A nanobody against a DUF86 domain-containing protein

A helical surface that mixes aliphatic side chains with arginines and carboxylates poses a double problem: a binder must cover the nonpolar groups without leaving the charged ones short of water or partners. The target here, a DUF86 domain-containing protein from Pseudomonadota, presents such a site.

Target sequence: MARNDQERITDILAAISDIRSDTDGLIFEAFAANPTRVRSVLFSIGIIGEAAKGLGPDFKAAHPEIPWRAMAGIRDRIVHEYFRLNVRRIWEVVTDDLDSLESVLRAAIR

Starting nanobody: ELQLVESGGGLVQAGGSLTVSCAASGFTSSIDVMGWSRQAPGKERELVAAIYSSGTTYYADTVKGRFTISRDNAKNTLYLQMNSLKPEDTAMYYCAADTDVDVSLLKPRFDYWGQGTQVTVSG

Computed backbone of the complex, before any changes:
Amino acid sequence: MARNDQERITDILAAISDIRSDTDGLIFEAFAANPTRVRSVLFSIGIIGEAAKGLGPDFKAAHPEIPWRAMAGIRDRIVHEYFRLNVRRIWEVVTDDLDSLESVLRAAIR
Amino acid sequence: ELQLVESGGGLVQAGGSLTVSCAASGFTSSIDVMGWSRQAPGKERELVAAIYSSGTTYYADTVKGRFTISRDNAKNTLYLQMNSLKPEDTAMYYCAADTDVDVSLLKPRFDYWGQGTQVTVSG
């Protein structure tokens, strides 16, 4: 695994950790009522997308279950279409997507 | 409100090909992601393929290399070209769309669904 890939994976794992810290102990209603946390989580999701752009093609090909190209587009979608953001969708990332992604990435850097 | 109408389903022999399409109407905003899910009798609905307005695509492992999703943004029409069809592909195929910004890290999620078109693969 290339040195650049390790750095991008570390960035993604740090962003996942930040999302978990920002949402620890919350239920959806508490999260949705806290625009500071919503924005912080959204920013971290954008970091994950930006870091995924930097991963090499061989690494991405080894993990075809992860939609790397769609993930890479997340930051642009957030910035250019923010008026259509849905807080429930953001919360679904927190509850449904982080564990699988983290597991794949931690296995890759061991 | 966004309406999705599928067409093109039918009976096809194993190894054959079929194209299903979906017309989207009734919504004037951009549609961020469209996709196809399928449901065989007694099974859960499965995401088959999705395509973002940018052209980025997703395919389930079970259909990669055999199915191609495309969309015509000018006509708001979604297509699924299905090649090398197998009996296991037999299902009701549902068109789906999400008009919110999709921030999913993994599979996209959908708010709007069509009534489905049946695809039956015999042999």

All structures and binding outcomes described here are computed, not measured. Numbering is sequential along each chain and follows no antibody scheme. Mutations are always in the nanobody, and each variant is made from and compared with the reference, the best design so far.

1. D32->Y with V103->F comes out far behind the starting design in the prediction. In the reference, D32 of CDR1 lies near the like charge of target E81, while V103 of CDR3 rests against target I78, R89 and I90. The variant has no reliable pose. A phenyl ring may be too bulky at 103, but the two mutations cannot be judged separately.

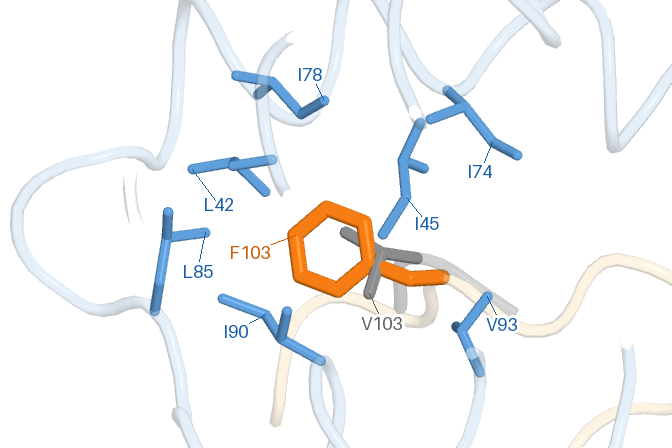
V103->F beside target I74, I78 and I90, with the old side chain gray, the new one orange and target residues blue. Dashes in these pictures mark polar contacts in a single prediction; the text counts only contacts that most of the models share.

2. Pairing D32->Y with R109->N also puts the design far behind, with no dependable placement on the target. R109 in CDR3 forms salt bridges with target E92, D96 and D97. Short, neutral asparagine cannot replace them, which plausibly outweighs any relief of repulsion at 32.

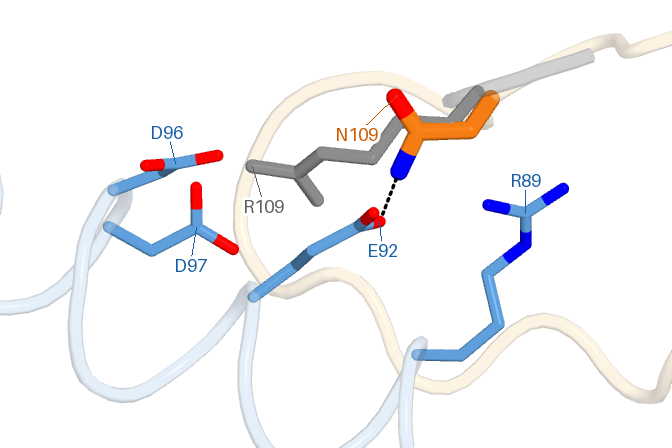
R109->N with target R89, E92, D96 and D97.

3. The prediction places V101->Q with L105->V far behind. Both are CDR3 contacts: V101 lies against target R77, E81, R84 and L85, and L105 reaches target I48, M71, V93 and D97. The new arrangement is uncertain, but glutamine adds polarity at one packing position and valine shortens the reach of the other.

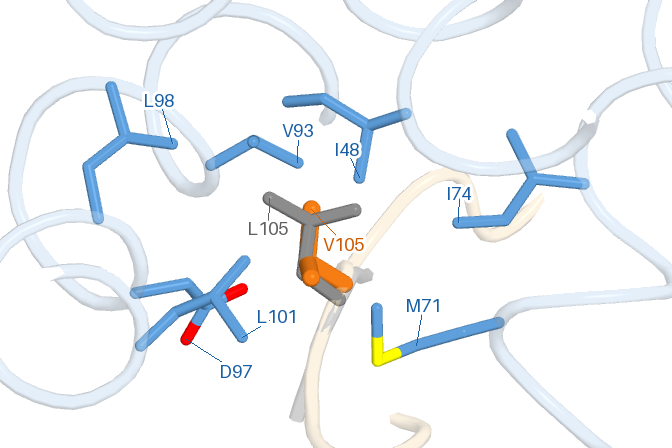
L105->V among target I48, M71, V93 and D97.

4. T99->W with L105->K falls far behind. T99 in CDR3 hydrogen-bonds to target R84 through backbone, a bond tryptophan could in principle retain. Lysine brings a charge to leucine's largely nonpolar surroundings, a likely cost, although no trustworthy pose emerges to confirm it.

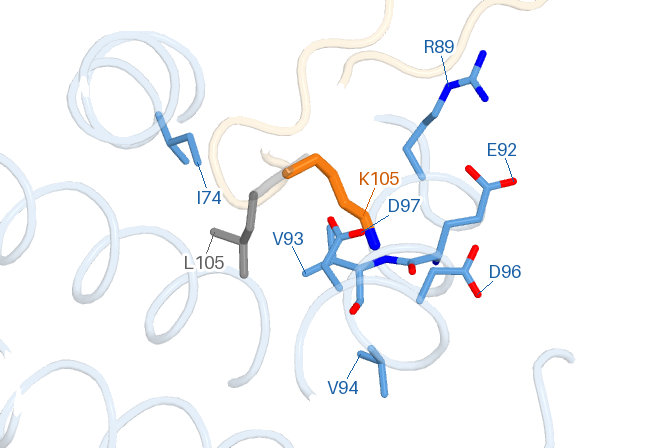
L105->K, overlaid on the reference pose, near target I74, V93 and D97.

5. With S30->Y and D102->W, the design comes out far behind. S30 in CDR1 hydrogen-bonds to target R84, and D102 in CDR3 has a backbone hydrogen bond to target R77. Large rings may not fit these polar positions, but the modelled complex is too uncertain to tell.

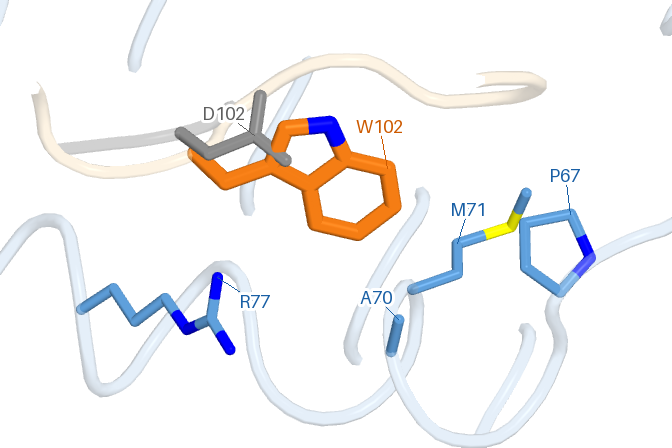
D102->W near target P67, A70, M71 and R77.

6. D102->Y with V103->F ends far behind, again without a settled pose. Adjacent aromatics replace the residues that meet target R77 and I78, suggesting that this stretch of CDR3 has limited room.

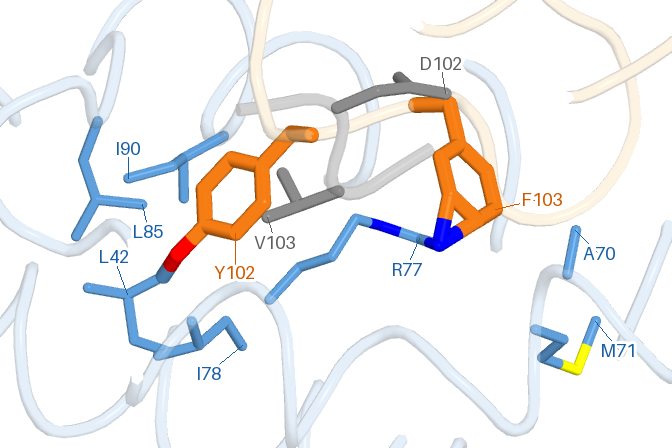
V103->F and D102->Y with target M71, R77, I78 and I90.

7. L105->Y with R109->P is far behind in the prediction. No new contacts can be assigned reliably. Proline removes the charge facing the target's acidic cluster and constrains the backbone, while tyrosine adds a hydroxyl at a hydrophobic contact. Either could be responsible.

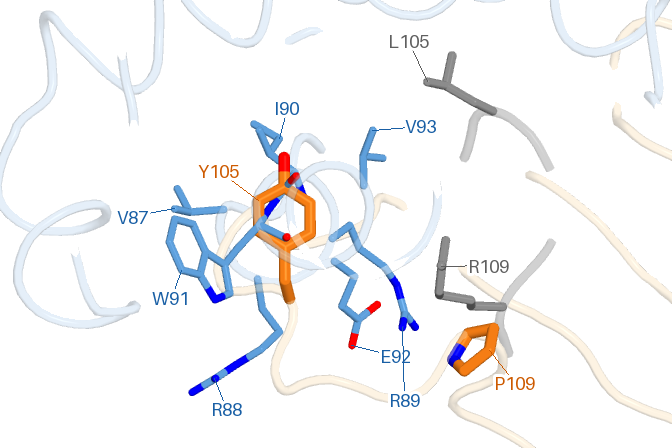
L105->Y and R109->P, overlaid on the reference pose, near target R89, E92 and V93.

8. V103->I with K107->G comes out ahead in the prediction. Isoleucine keeps target I78 and I90 and exchanges contact with target R89 for I74, so its extra carbon plausibly improves the nonpolar fit. Further along CDR3, K107 has no stable partner, and glycine only grazes target P67. Binder D100 also gains packing against target R89, and binder D102 a salt bridge to target R77. Both mutations enter the new reference, their individual shares unresolved.

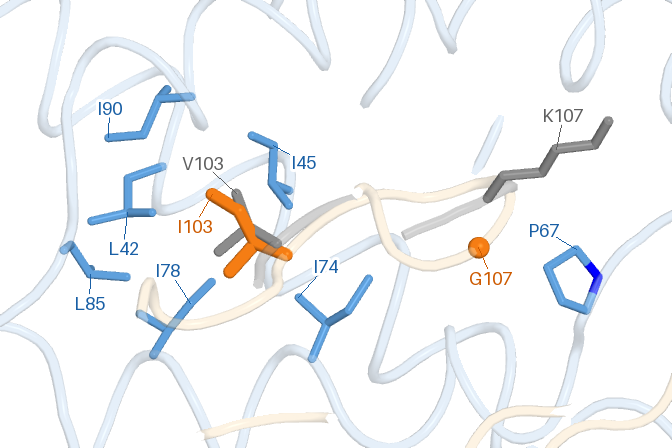
V103->I and K107->G with target P67, I74, I78 and I90.

9. S30->T with Y52->R falls behind this new reference. Threonine turns what is now a marginal contact with target R84 into a backbone hydrogen bond. In CDR2, arginine lies against target R77 as tyrosine does, but brings a like charge, and binder D102 loses its salt bridge to that residue. The electrostatic cost appears to dominate.

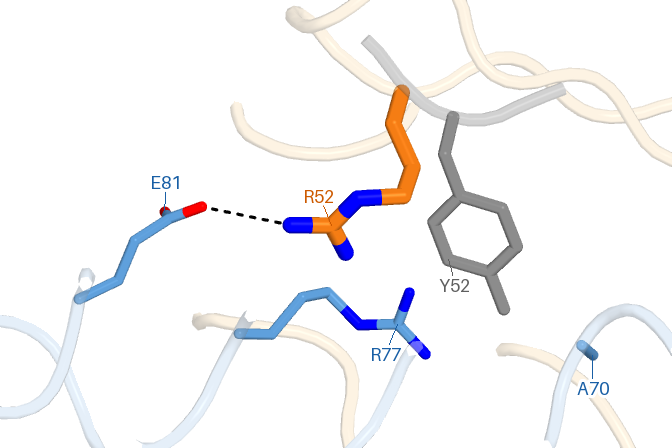
Y52->R beside target A70, R77 and E81.

10. Combining S104->I and L105->I leaves the design far behind, with its placement unresolved. S104 in CDR3 only skims target I74, V93 and D97, whereas L105 is well packed. Two new beta-branched residues may distort the loop or fit poorly, even though both are hydrophobic.

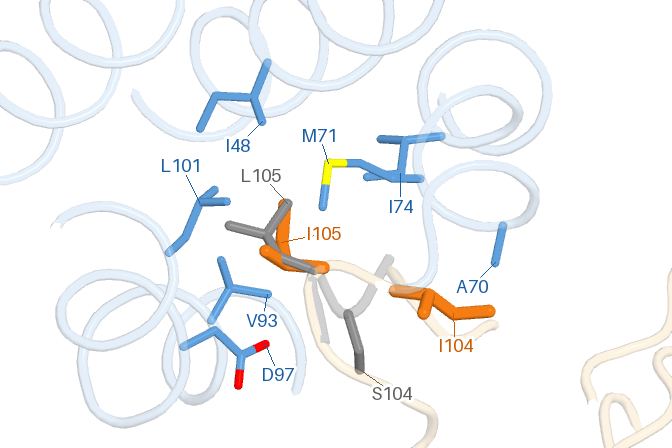
L105->I and S104->I among target I48, M71, I74 and V93.

11. D98->I with S104->Y comes out behind. Tyrosine hydrogen-bonds to target R89 and E92 and leans on the arginine. However, the salt bridges from CDR3 residues D98 and D102 to target R89 and R77, respectively, disappear. The added contacts apparently do not compensate for the other changes.

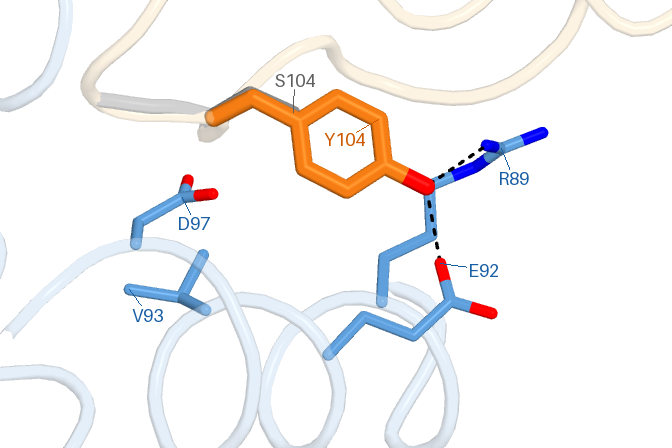
S104->Y with target R89, E92, V93 and D97.

12. S30->D with L105->F finishes about level, and neither is kept. Position 30 stays at the fringe of target R84. Phenylalanine retains leucine's contacts and adds target I45, I74, L98 and L101, while binder L106 gains target S100. The pocket thus accepts a nonpolar ring in the model, though the extra contacts bring this pair no net advantage.

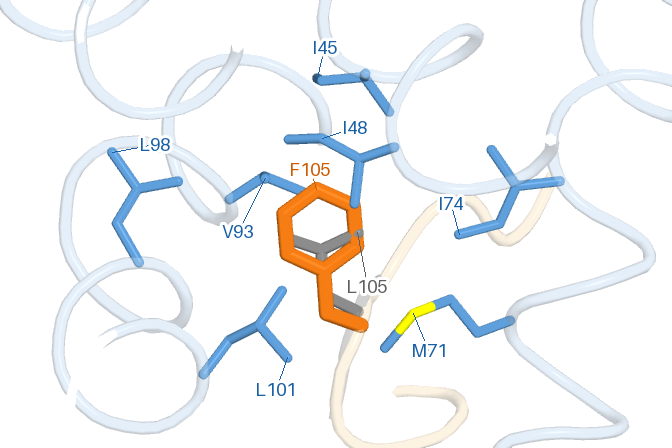
L105->F among target I45, I48, M71, I74, L98 and L101.

13. The prediction puts S53->R with D98->L far ahead, and both pass into the reference. S53 in CDR2 has no steady contact, and arginine sits near the like charge of target R84. Leucine gives up the salt bridge to target R89 and scarcely reaches it. These contacts do not explain the gain.

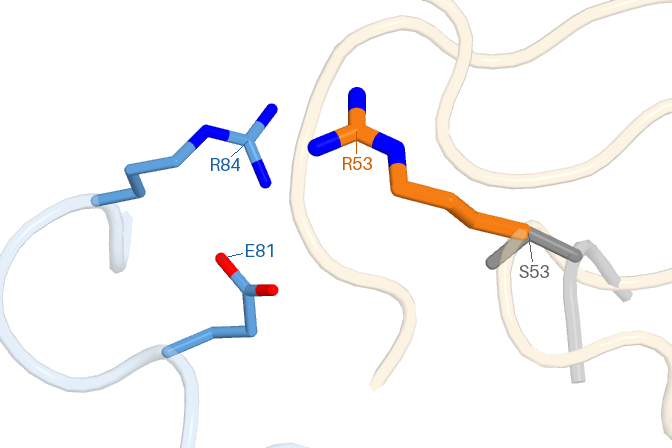
S53->R near target E81 and R84.

14. D32->Y with the reversion G107->K comes out behind. Tyrosine, replacing a loosely engaged aspartate, hydrogen-bonds to target E81 and lies against both E81 and R84, while lysine finds no lasting partner. Binder R53 no longer sits near target R84, binder D102 loses its bridge to target R77, and binder L105 loses target M71. A local gain may be offset by poorer seating of CDR3.

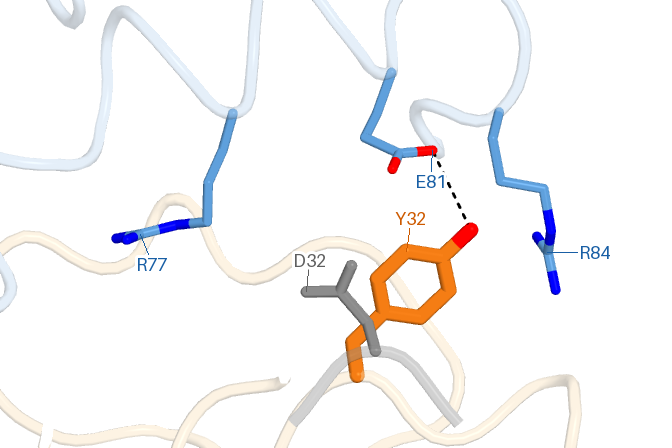
D32->Y beside target R77, E81 and R84.

15. L98->V with L105->Y lands far behind and yields no credible pose. L98 only brushes target R89, so suspicion falls on the well-packed position 105. Since phenylalanine fits there, tyrosine's hydroxyl may be the difficulty, although an effect of valine on the loop remains possible.

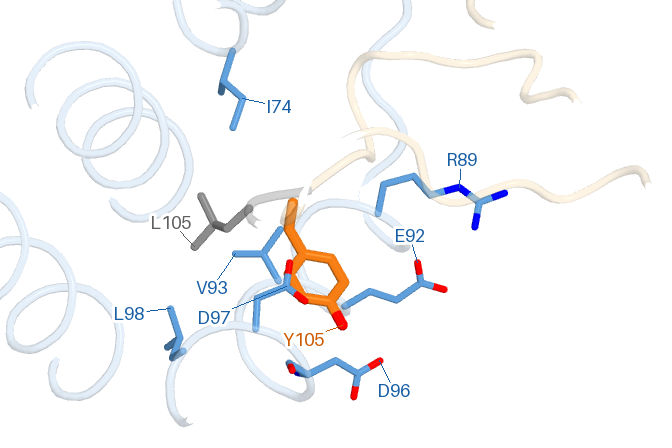
L105->Y, overlaid on the reference pose, near target I74, V93, D97 and L98.

16. Y52->E with I103->Y is far behind in the prediction. Glutamate forms a salt bridge with target R77, but binder D102 loses its own. Tyrosine keeps target I78 and I90 while trading target I45 and I74 for L42 and R89. Contacts from binder V101 to target L85 and framework D61 to target P64 also vanish, consistent with a shifted interface.

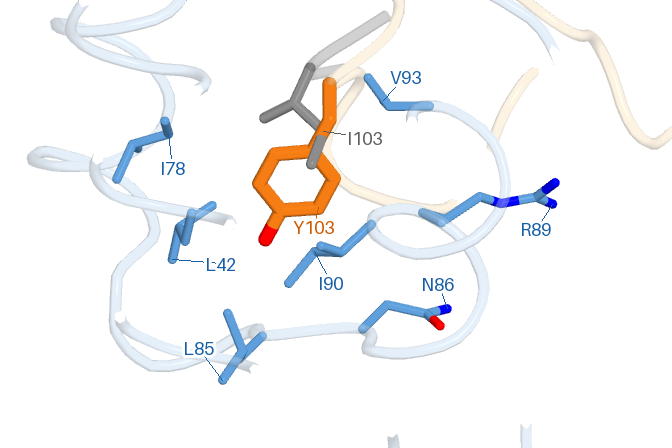
I103->Y among target L42, I78, R89 and I90.

17. With D100->P and I103->T, the design comes out behind. Proline in CDR3 preserves packing but forfeits the hydrogen bond to target N86 and the salt bridge to target R89. Smaller, polar threonine retains only target I78. Either loss could outweigh the backbone hydrogen bond regained between binder V101 and target R84.

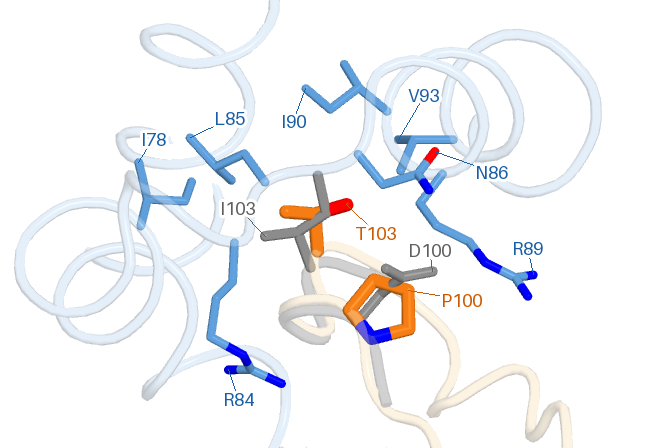
I103->T and D100->P with target I78, N86, R89 and I90.

The best design overall is variant 13, which carries S53->R, D98->L, V103->I and K107->G. It comes out far ahead of the start in the prediction, with a confidently modelled interface.

Final sequence: ELQLVESGGGLVQAGGSLTVSCAASGFTSSIDVMGWSRQAPGKERELVAAIYRSGTTYYADTVKGRFTISRDNAKNTLYLQMNSLKPEDTAMYYCAALTDVDISLLGPRFDYWGQGTQVTVSG

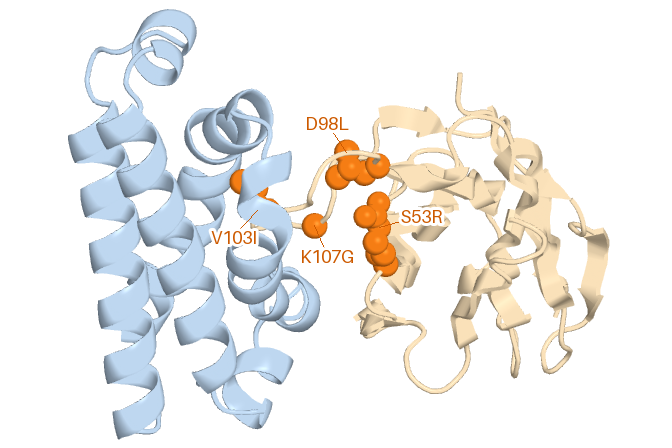
The final complex, with the target pale blue, the binder pale orange and side chains that differ from the start as orange spheres.

The predictions favor a binder whose CDR3 sets nonpolar side chains against the target's helices: valine at 101, isoleucine at 103 and leucine at 105, where phenylalanine also appears tolerated. Around these they favor complementary charges, with binder D100 and D111 facing target R89, binder D102 facing target R77, and binder R109 facing target D96 and D97. Binder Y52 supplies neutral packing against target R77, and every variant seen to lose that arginine's bridge to binder D102 falls behind. Binder R53 with L98, and G107 with I103, are supported as pairs.

The predictions disfavor designs with aromatic or polar residues at 103; charged, hydroxyl-bearing or beta-branched residues at 105; large rings at 102; or no positive charge at 109. Because each variant carries two mutations, these preferences remain inferences about the individual positions.